The binder covers a patch of an EthD domain-containing protein from Alphaproteobacteria where largely nonpolar helix and strand residues lie beside a polar loop. The binder is a 120-residue nanobody (VHH). Every structure and binding outcome here comes from prediction, not measurement.

Target sequence: MTVTLITLLKRREGMSKADFIRYYEETHRLIGEQVLAGHATRYVRRFLHPADGTEQHEDADVVTEIDFPDQAACDACLTALADPATAAMIAADEENLFDRNRIRMFTVEEHQSALPPLPR

Starting binder: QVQLVESGGGLVQPGGSLRLSCAASGFNLFFADMTWVRQAPGKGPEWIAVIERVYGLVRTDSTKGRFTISRDNAKNTLYLQMTSLKPEDTALYYCAKLKYPDDPDDYDYRGPGTQVTVSS

In silico complex, binder last:
Amino acid sequence: MTVTLITLLKRREGMSKADFIRYYEETHRLIGEQVLAGHATRYVRRFLHPADGTEQHEDADVVTEIDFPDQAACDACLTALADPATAAMIAADEENLFDRNRIRMFTVEEHQSALPPLPR
Amino acid sequence: QVQLVESGGGLVQPGGSLRLSCAASGFNLFFADMTWVRQAPGKGPEWIAVIERVYGLVRTDSTKGRFTISRDNAKNTLYLQMTSLKPEDTALYYCAKLKYPDDPDDYDYRGPGTQVTVSS
């Protein structure tokens, strides 16, 4: 059964959203792809822009989704992240990018509706 | 419901060793920033060590080098290995889930604790 991890993240203090997206996609994403390779089936970053144009303090800047084929694959990936050299490198990169106090991780209980196909 | 239950305390002679356990339920310990704290009668709480969520990076108070925090994710259990115990280590020891990874003194939840008594 697919396992999905959702993470909500906020850019660090003093960082513009444009710089955040650039650093994320040019540096952090590549590290993430390297670590997730062989474990995850999907890695998505959804950068959030308030639909009403108004930023709120409590807003996240990005929602990430990582999918694994099963719990064993997820556990193996998370174990690999705990390797001391890997962990230290990733944690240092995260301090350049995120407010560590605003990182929120979730497991997912997914429910799906069947909707009619769109008109042709 | 989050629940933390410590065990492994007791009476031990100076120079001895002891391993404390903290069984967690209601959440996956792997995703939590966890700490061990001690409190002697009539004194304030004193944090010992933190193990960070996911990566498992450890931070230890510089005066607590005789103590090692660890976790076993398969058992959802946090540990404190204590060595070269001294009478001044006599305290109630409890584990806690941190509210923020950067503040070892602010807890979402703590356990009731296990008493460690070091005396000849």
């Amino acid at each position: 059964m697919t396992v999905t991890l959702i993470t909500l993240l906020k850019r660090r203090e003093g960082m513009s959203k444009a710089d955040f997206i650039r650093y994320y996609e040019e540096t952090h994403r590549l590290i993430g792809e390297q670590v997730l390779a062989g474990h995850a089936t999907r890695y998505v970053r959804r950068f959030l822009h308030p639909a009403d144009g108004t930023e709120q303090h409590e807003d996240a800047d990005v929602v990430t989704e990582i999918d694994f084929p099963d719990q064993a694959a997820c556990d193996a990936c998370l174990t690999a992240l705990a390797d001391p050299a890997t962990a230290a490198m990733i944690a240092a990169d995260e301090e350049n990018l995120f407010d560590r106090n605003r990182i929120r991780m979730f497991t997912v209980e997914e429910h799906q509706s069947a909707l009619p196909p769109l008109p042709r | 419901q989050v629940q933390l239950v410590e065990s492994g305390g007791g009476l031990v002679q100076p120079g001895g060793s002891l391993r404390l356990s903290c069984a967690a339920s209601g959440f996956n310990l792997f995703f939590a920033d966890m700490t061990w704290v001690r409190q002697a009668p009539g004194k304030g709480p004193e944090w010992i060590a933190v193990i960070e969520r996911v990566y498992g990076l450890v931070r230890t108070d510089s005066t607590k080098g005789r103590f090692t925090i660890s976790r076993d994710n398969a058992k959802n259990t946090l540990y404190l290995q204590m060595t070269s115990l001294k009478p001044e280590d006599t305290a109630l020891y409890y584990c806690a889930k941190l509210k923020y990874p950067d503040d070892p003194d602010d807890y979402d939840y703590r356990g009731p604790g296990t008493q460690v008594t070091v005396s000849s």

Numbering is sequential along each chain and follows no antibody scheme. Mutations are always in the binder, and each variant is built on the parent sequence, the best design so far.

## Variant 1: R53N

In CDR2, binder R53 hydrogen-bonds to the backbone of target R100 and rests against target I103. With the starting sequence as the baseline, R53N lowers predicted affinity. The variant cannot be placed reliably on the target, so its contacts are unknown. Asparagine may be too short to span the gap.

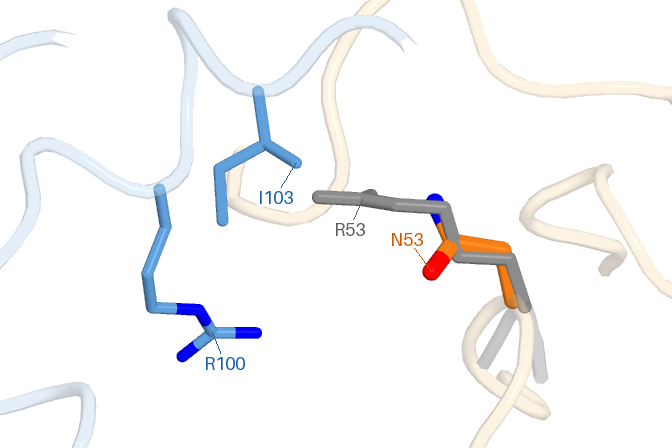
R53N beside target R100 and I103, with the old side chain gray, the new one orange and target residues blue. Throughout, dashed lines are the polar contacts of just the one model drawn; the text goes by what most predictions agree on, which may be fewer bonds.

## Variant 2: R53K+Y55L

Binder R53 changes together with Y55, which touches target L81, A87, I90 and E94 and hydrogen-bonds to E94. Introducing R53K+Y55L increases predicted affinity, and this becomes the parent sequence. K53 lies against target I103 and hydrogen-bonds to its backbone, while L55 keeps the nonpolar contacts and trades target E94 for A91. Lysine preserves reach and charge, and leucine plausibly suits the hydrophobic helical surface, but their contributions cannot be separated.

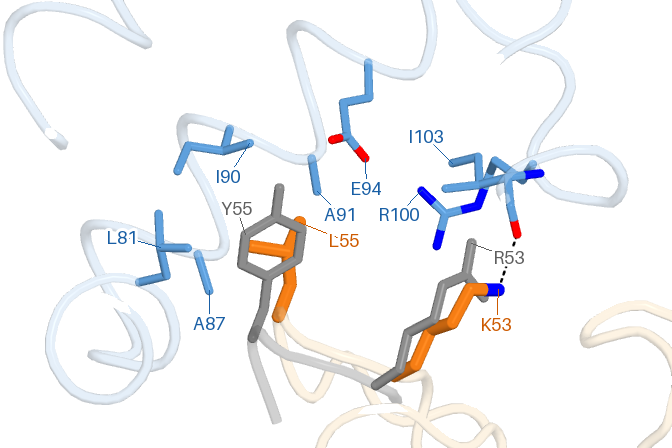
R53K+Y55L with target L81, A87, I90, A91, E94, R100 and I103.

## Variant 3: P101Y

In CDR3, binder P101 touches target N101. P101Y gives a predicted affinity that is roughly conserved, so proline stays. Tyrosine contacts target R100 and N101 and makes a backbone hydrogen bond to N101, while binder D102 loses its own backbone bond to that residue. Gain and loss may cancel.

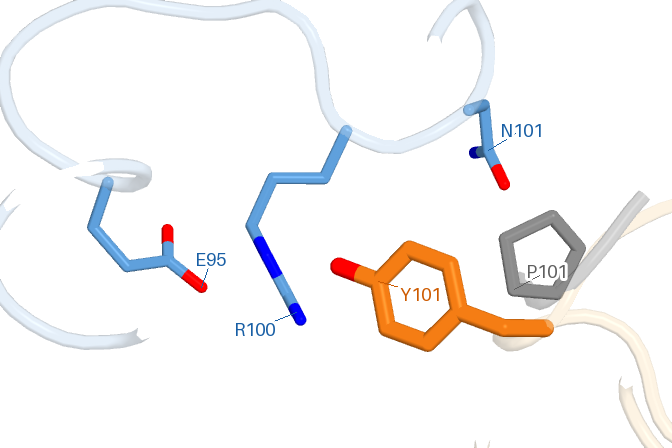
P101Y with target E95, R100 and N101.

## Variant 4: E52D+D105T

Binder E52 in CDR2 forms a salt bridge with target R100, whereas binder D105 in CDR3 has no lasting target contact. E52D+D105T is predicted to make a tighter binder, and both mutations carry forward. The shorter D52 keeps the salt bridge, T105 likewise makes no steady contact, and binder P101 now reaches target R100. The fit around that arginine may improve, though neither mutation is tested alone.

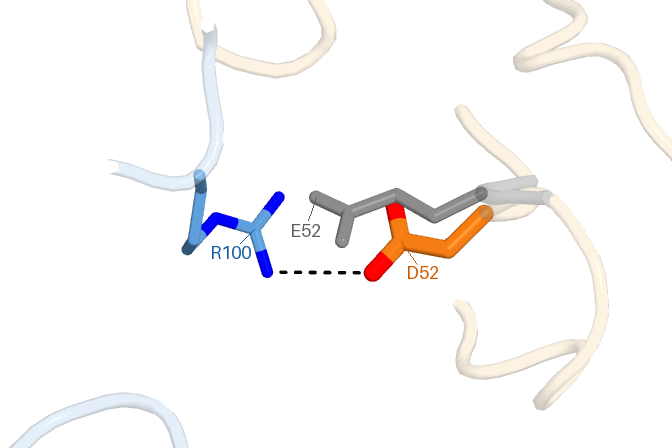
E52D with target R100.

## Variant 5: F31Y

In CDR1, binder F31 sits against target L78 and M105. According to the prediction, F31Y makes the binder about as good at holding the target, and phenylalanine stays. Tyrosine touches the same residues, suggesting that the ring does the work and the hydroxyl adds little.

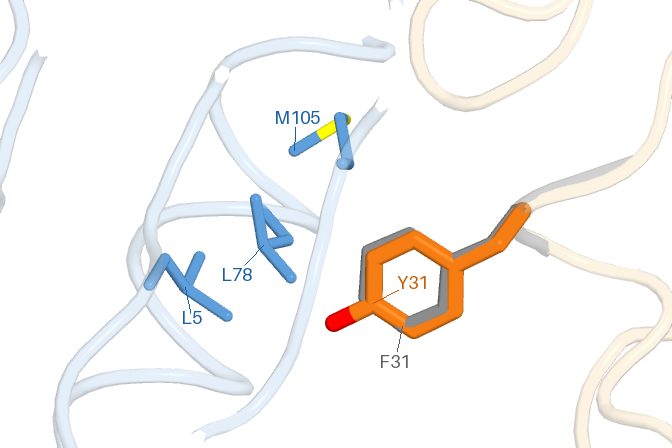
F31Y with target L5, L78 and M105.

## Variant 6: F30V

The neighboring binder residue, F30, leans on target L78. Against the parent sequence, F30V raises predicted affinity and is kept. Valine still touches L78, while binder F31 gains target L5 and binder V54 gains target L78. A smaller side chain probably lets these nearby residues settle onto the hydrophobic surface.

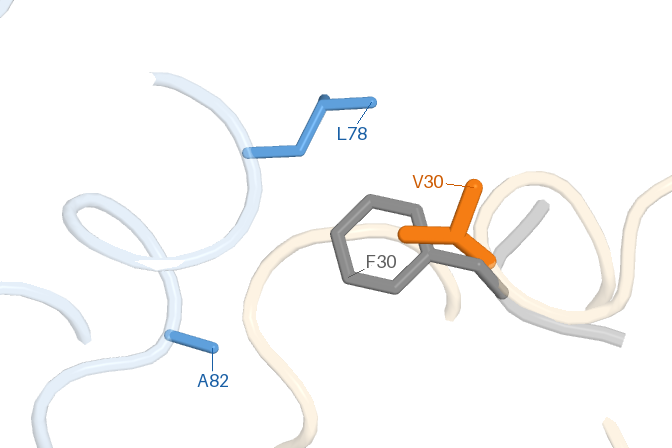
F30V with target L78 and A82.

## Variant 7: F31P

Binder F31 now contacts target L5, L78 and M105. Introducing F31P sharply decreases predicted affinity, and it is dropped. No dependable bound arrangement emerges. Proline removes the aromatic ring and constrains the backbone, and either change could disrupt CDR1.

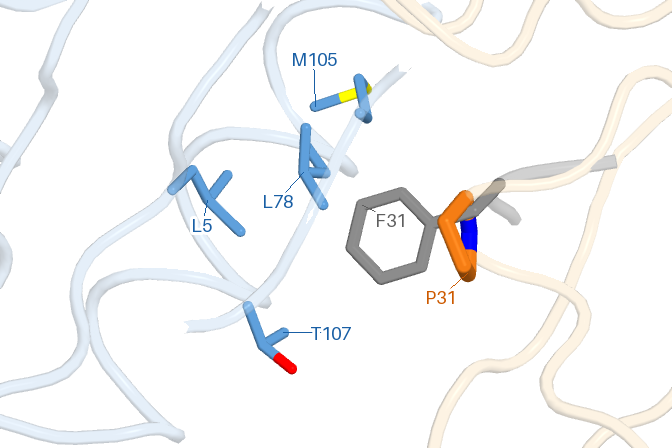
F31P with target L5, L78, M105 and T107.

## Variant 8: F31V

Valine replaces the same binder ring that spans target L5, L78 and M105. F31V gives a predicted affinity that is severely compromised, so the parent stands. V31 reaches only target M105, and a hydrogen bond regained between binder K53 and the target I103 backbone does not compensate. Hydrophobicity without sufficient size appears inadequate here.

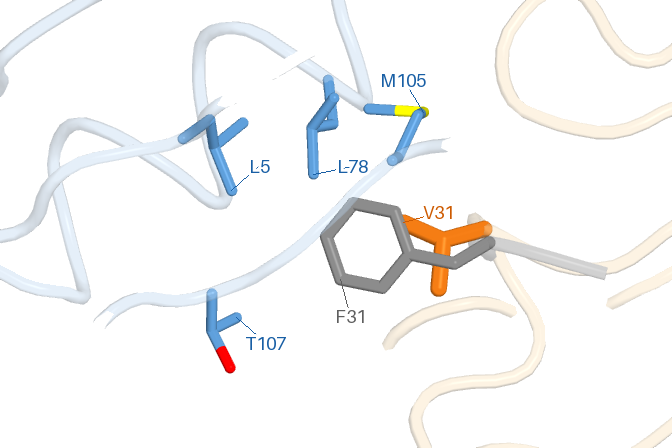
F31V with target L5, L78, M105 and T107.

## Variant 9: L55A+D102G

Binder L55 covers target L81, A87, I90 and A91. Binder D102 nestles against target R100 and N101, forming a salt bridge with the first and hydrogen bonds with the second. L55A+D102G is predicted to make a far looser binder and is discarded.

A55 touches only target A87, and G102 retains only its backbone bond to target N101, although binder L57 picks up target A91. Lost nonpolar packing and lost charge pairing could both contribute.

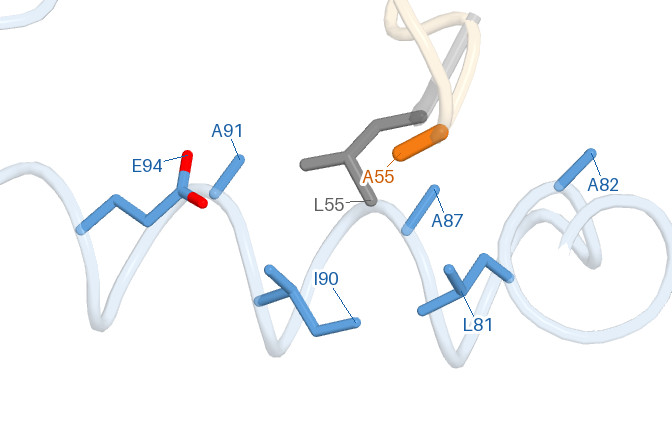
L55A with target L81, A82, A87, I90, A91 and E94.

## Variant 10: L55M+Y100L

Binder L55, on that same helical patch, changes along with binder Y100, which rests on target N101. According to the prediction, L55M+Y100L makes the binder worse at holding the target, so neither is kept. M55 loses target L81 but holds the other contacts, and L100 still touches target N101. Branched leucine may fill the helical patch better than methionine, though removing the tyrosine ring could also matter.

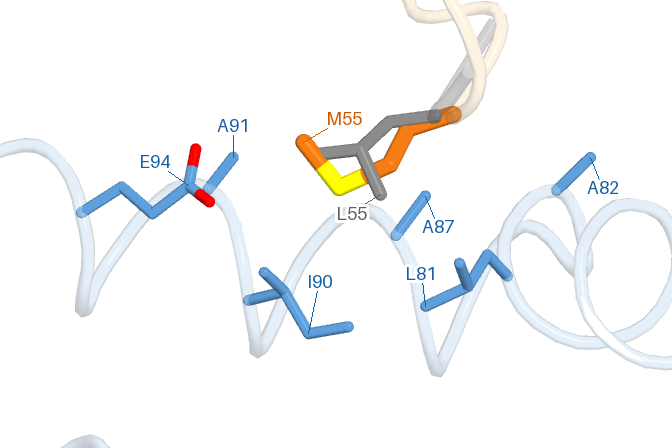
L55M with target L81, A82, A87, I90, A91 and E94.

## Variant 11: V30F+D102S

Binder V30 touches target L78, and binder D102 engages target R100 and N101. Relative to the parent sequence, V30F+D102S lowers predicted affinity and is set aside. S102 keeps hydrogen bonds to target N101 but cannot form the salt bridge. F30 still touches target L78, yet binder F31 loses target L5, and binder V54 loses target L78 and L81. This fits the crowding inferred in variant 6, although the missing charge may share the blame.

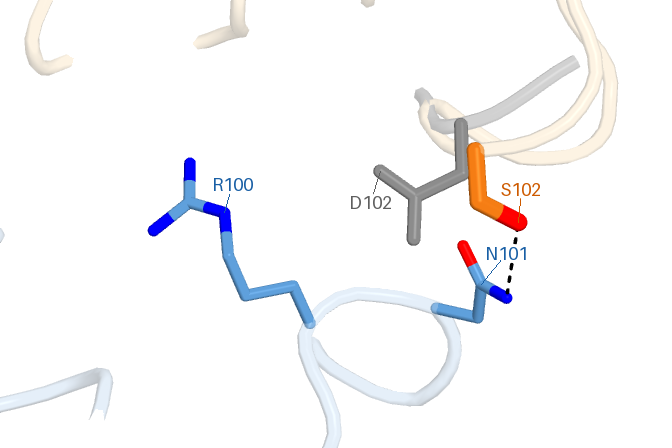
D102S with target R100 and N101.

## Variant 12: P101K

Binder P101 lies against both target R100 and N101 in this parent. Introducing P101K decreases predicted affinity, so proline remains. Lysine touches target R100, bringing like charges together, and neither it nor binder Y100 packs against target N101. Repulsion and lost packing probably outweigh the bond that binder K53 regains to the target I103 backbone.

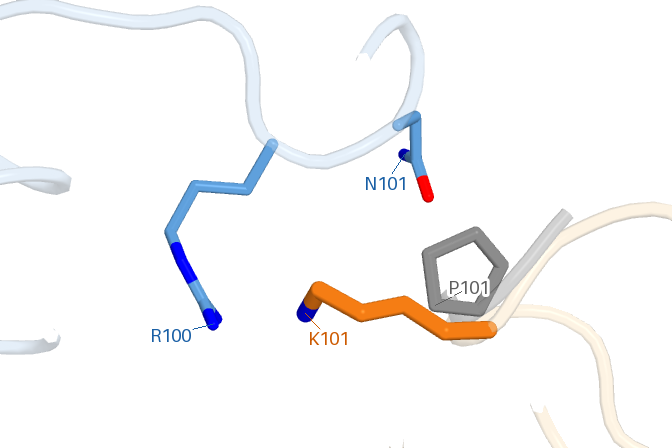
P101K with target R100 and N101.

## Variant 13: P101H+D102E

Binder P101 and D102 both contact target R100 and N101, with D102 supplying a salt bridge. P101H+D102E gives a predicted affinity that is compromised, and the parent is unchanged. H101 touches target R100 and makes a backbone bond to target N101, but no longer packs against the latter. E102 holds target N101 yet loses R100. The longer acid may misplace its charge, though its effect is not isolated.

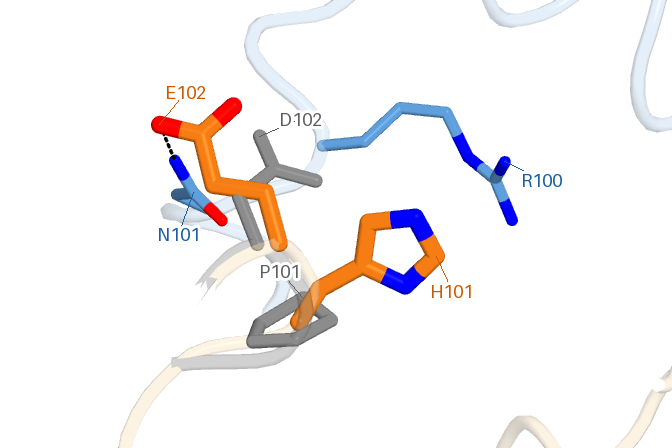
P101H+D102E with target R100 and N101.

## Variant 14: P101Q

Uncharged glutamine replaces binder P101 against target R100 and N101. P101Q is predicted to make a looser binder and is not retained. Q101 touches target R100 and forms a backbone bond to target N101, but both it and binder D102 lose packing against that asparagine. Such packing may matter more than the added bond: among the replacements at this position, only tyrosine preserves it, and only tyrosine matches its parent.

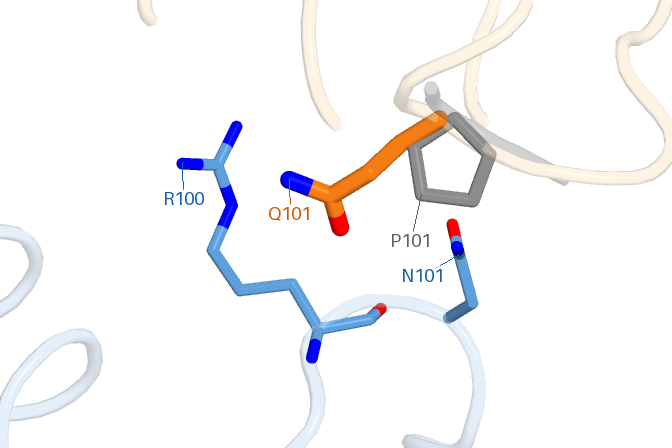
P101Q with target R100 and N101.

## Variant 15: F31K

Lysine replaces binder F31 amid target L5, L78 and M105. According to the prediction, F31K makes the binder much worse at holding the target, and it is rejected. The modelled complex is too uncertain to interpret, but a flexible, charged side chain is probably a poor substitute for a ring on this nonpolar surface.

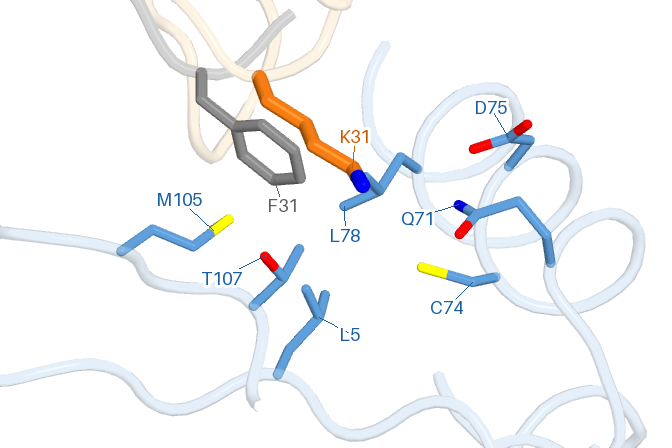
F31K with target L5, Q71, C74, D75, L78, M105 and T107.

## Variant 16: L57F

In CDR2, binder L57 touches target A87. With the parent sequence as the baseline, L57F lowers predicted affinity, so leucine stays. Phenylalanine contacts target A88 and A91 instead. The contacts alone do not explain why this exchange is unfavorable.

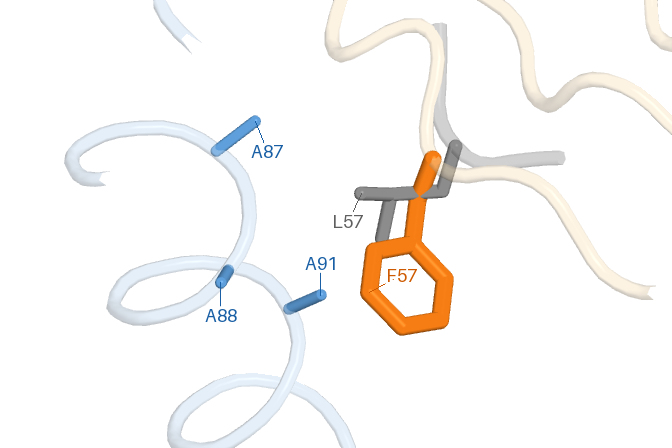
L57F with target A87, A88 and A91.

## What the target wants from a binder

The best design overall is variant 6, carrying F30V+E52D+R53K+Y55L+D105T. It is predicted to bind far better than the starting sequence, and its interface is modelled with confidence.

Final binder: QVQLVESGGGLVQPGGSLRLSCAASGFNLVFADMTWVRQAPGKGPEWIAVIDKVLGLVRTDSTKGRFTISRDNAKNTLYLQMTSLKPEDTALYYCAKLKYPDDPTDYDYRGPGTQVTVSS

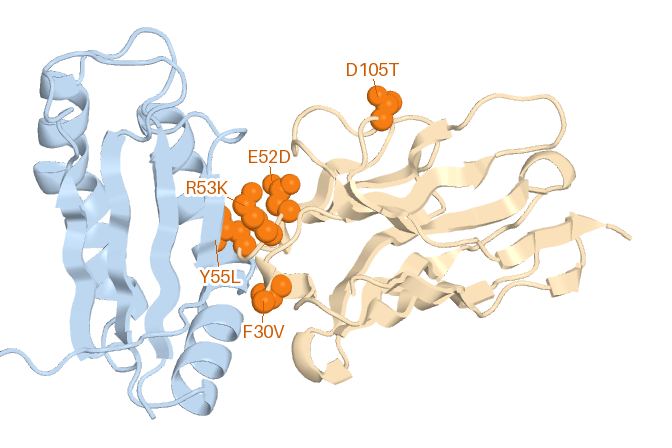
The final complex, with the target pale blue, the binder pale orange and side chains that differ from the start as orange spheres.

On the hydrophobic surface, the predictions favor an aromatic ring at binder position 31, spanning target L5, L78 and M105, with compact valine beside it at position 30. Binder V54 covers target L78, L81 and M105, while leucines at binder positions 55 and 57 suit the helical surface around target A87. A long, positive side chain at binder position 53 appears useful for reaching target I103.

At the target's R100 and N101 loop, the predictions favor close packing from binder Y100 and P101, with aspartate at binder position 102 supplying a salt bridge and hydrogen bonds. The preferences at binder positions 55, 100 and 102 rest on paired mutations and are less certain. Binder D52 and T105 are favored as a pair, although neither is among the final interface contacts.

The predictions argue against proline, valine or lysine at binder position 31, phenylalanine at 30 or 57, asparagine at 53, and lysine or glutamine at 101. Side-chain size has to be matched site by site, since the same phenylalanine-to-valine change improves predicted binding at position 30 and greatly weakens it one residue later.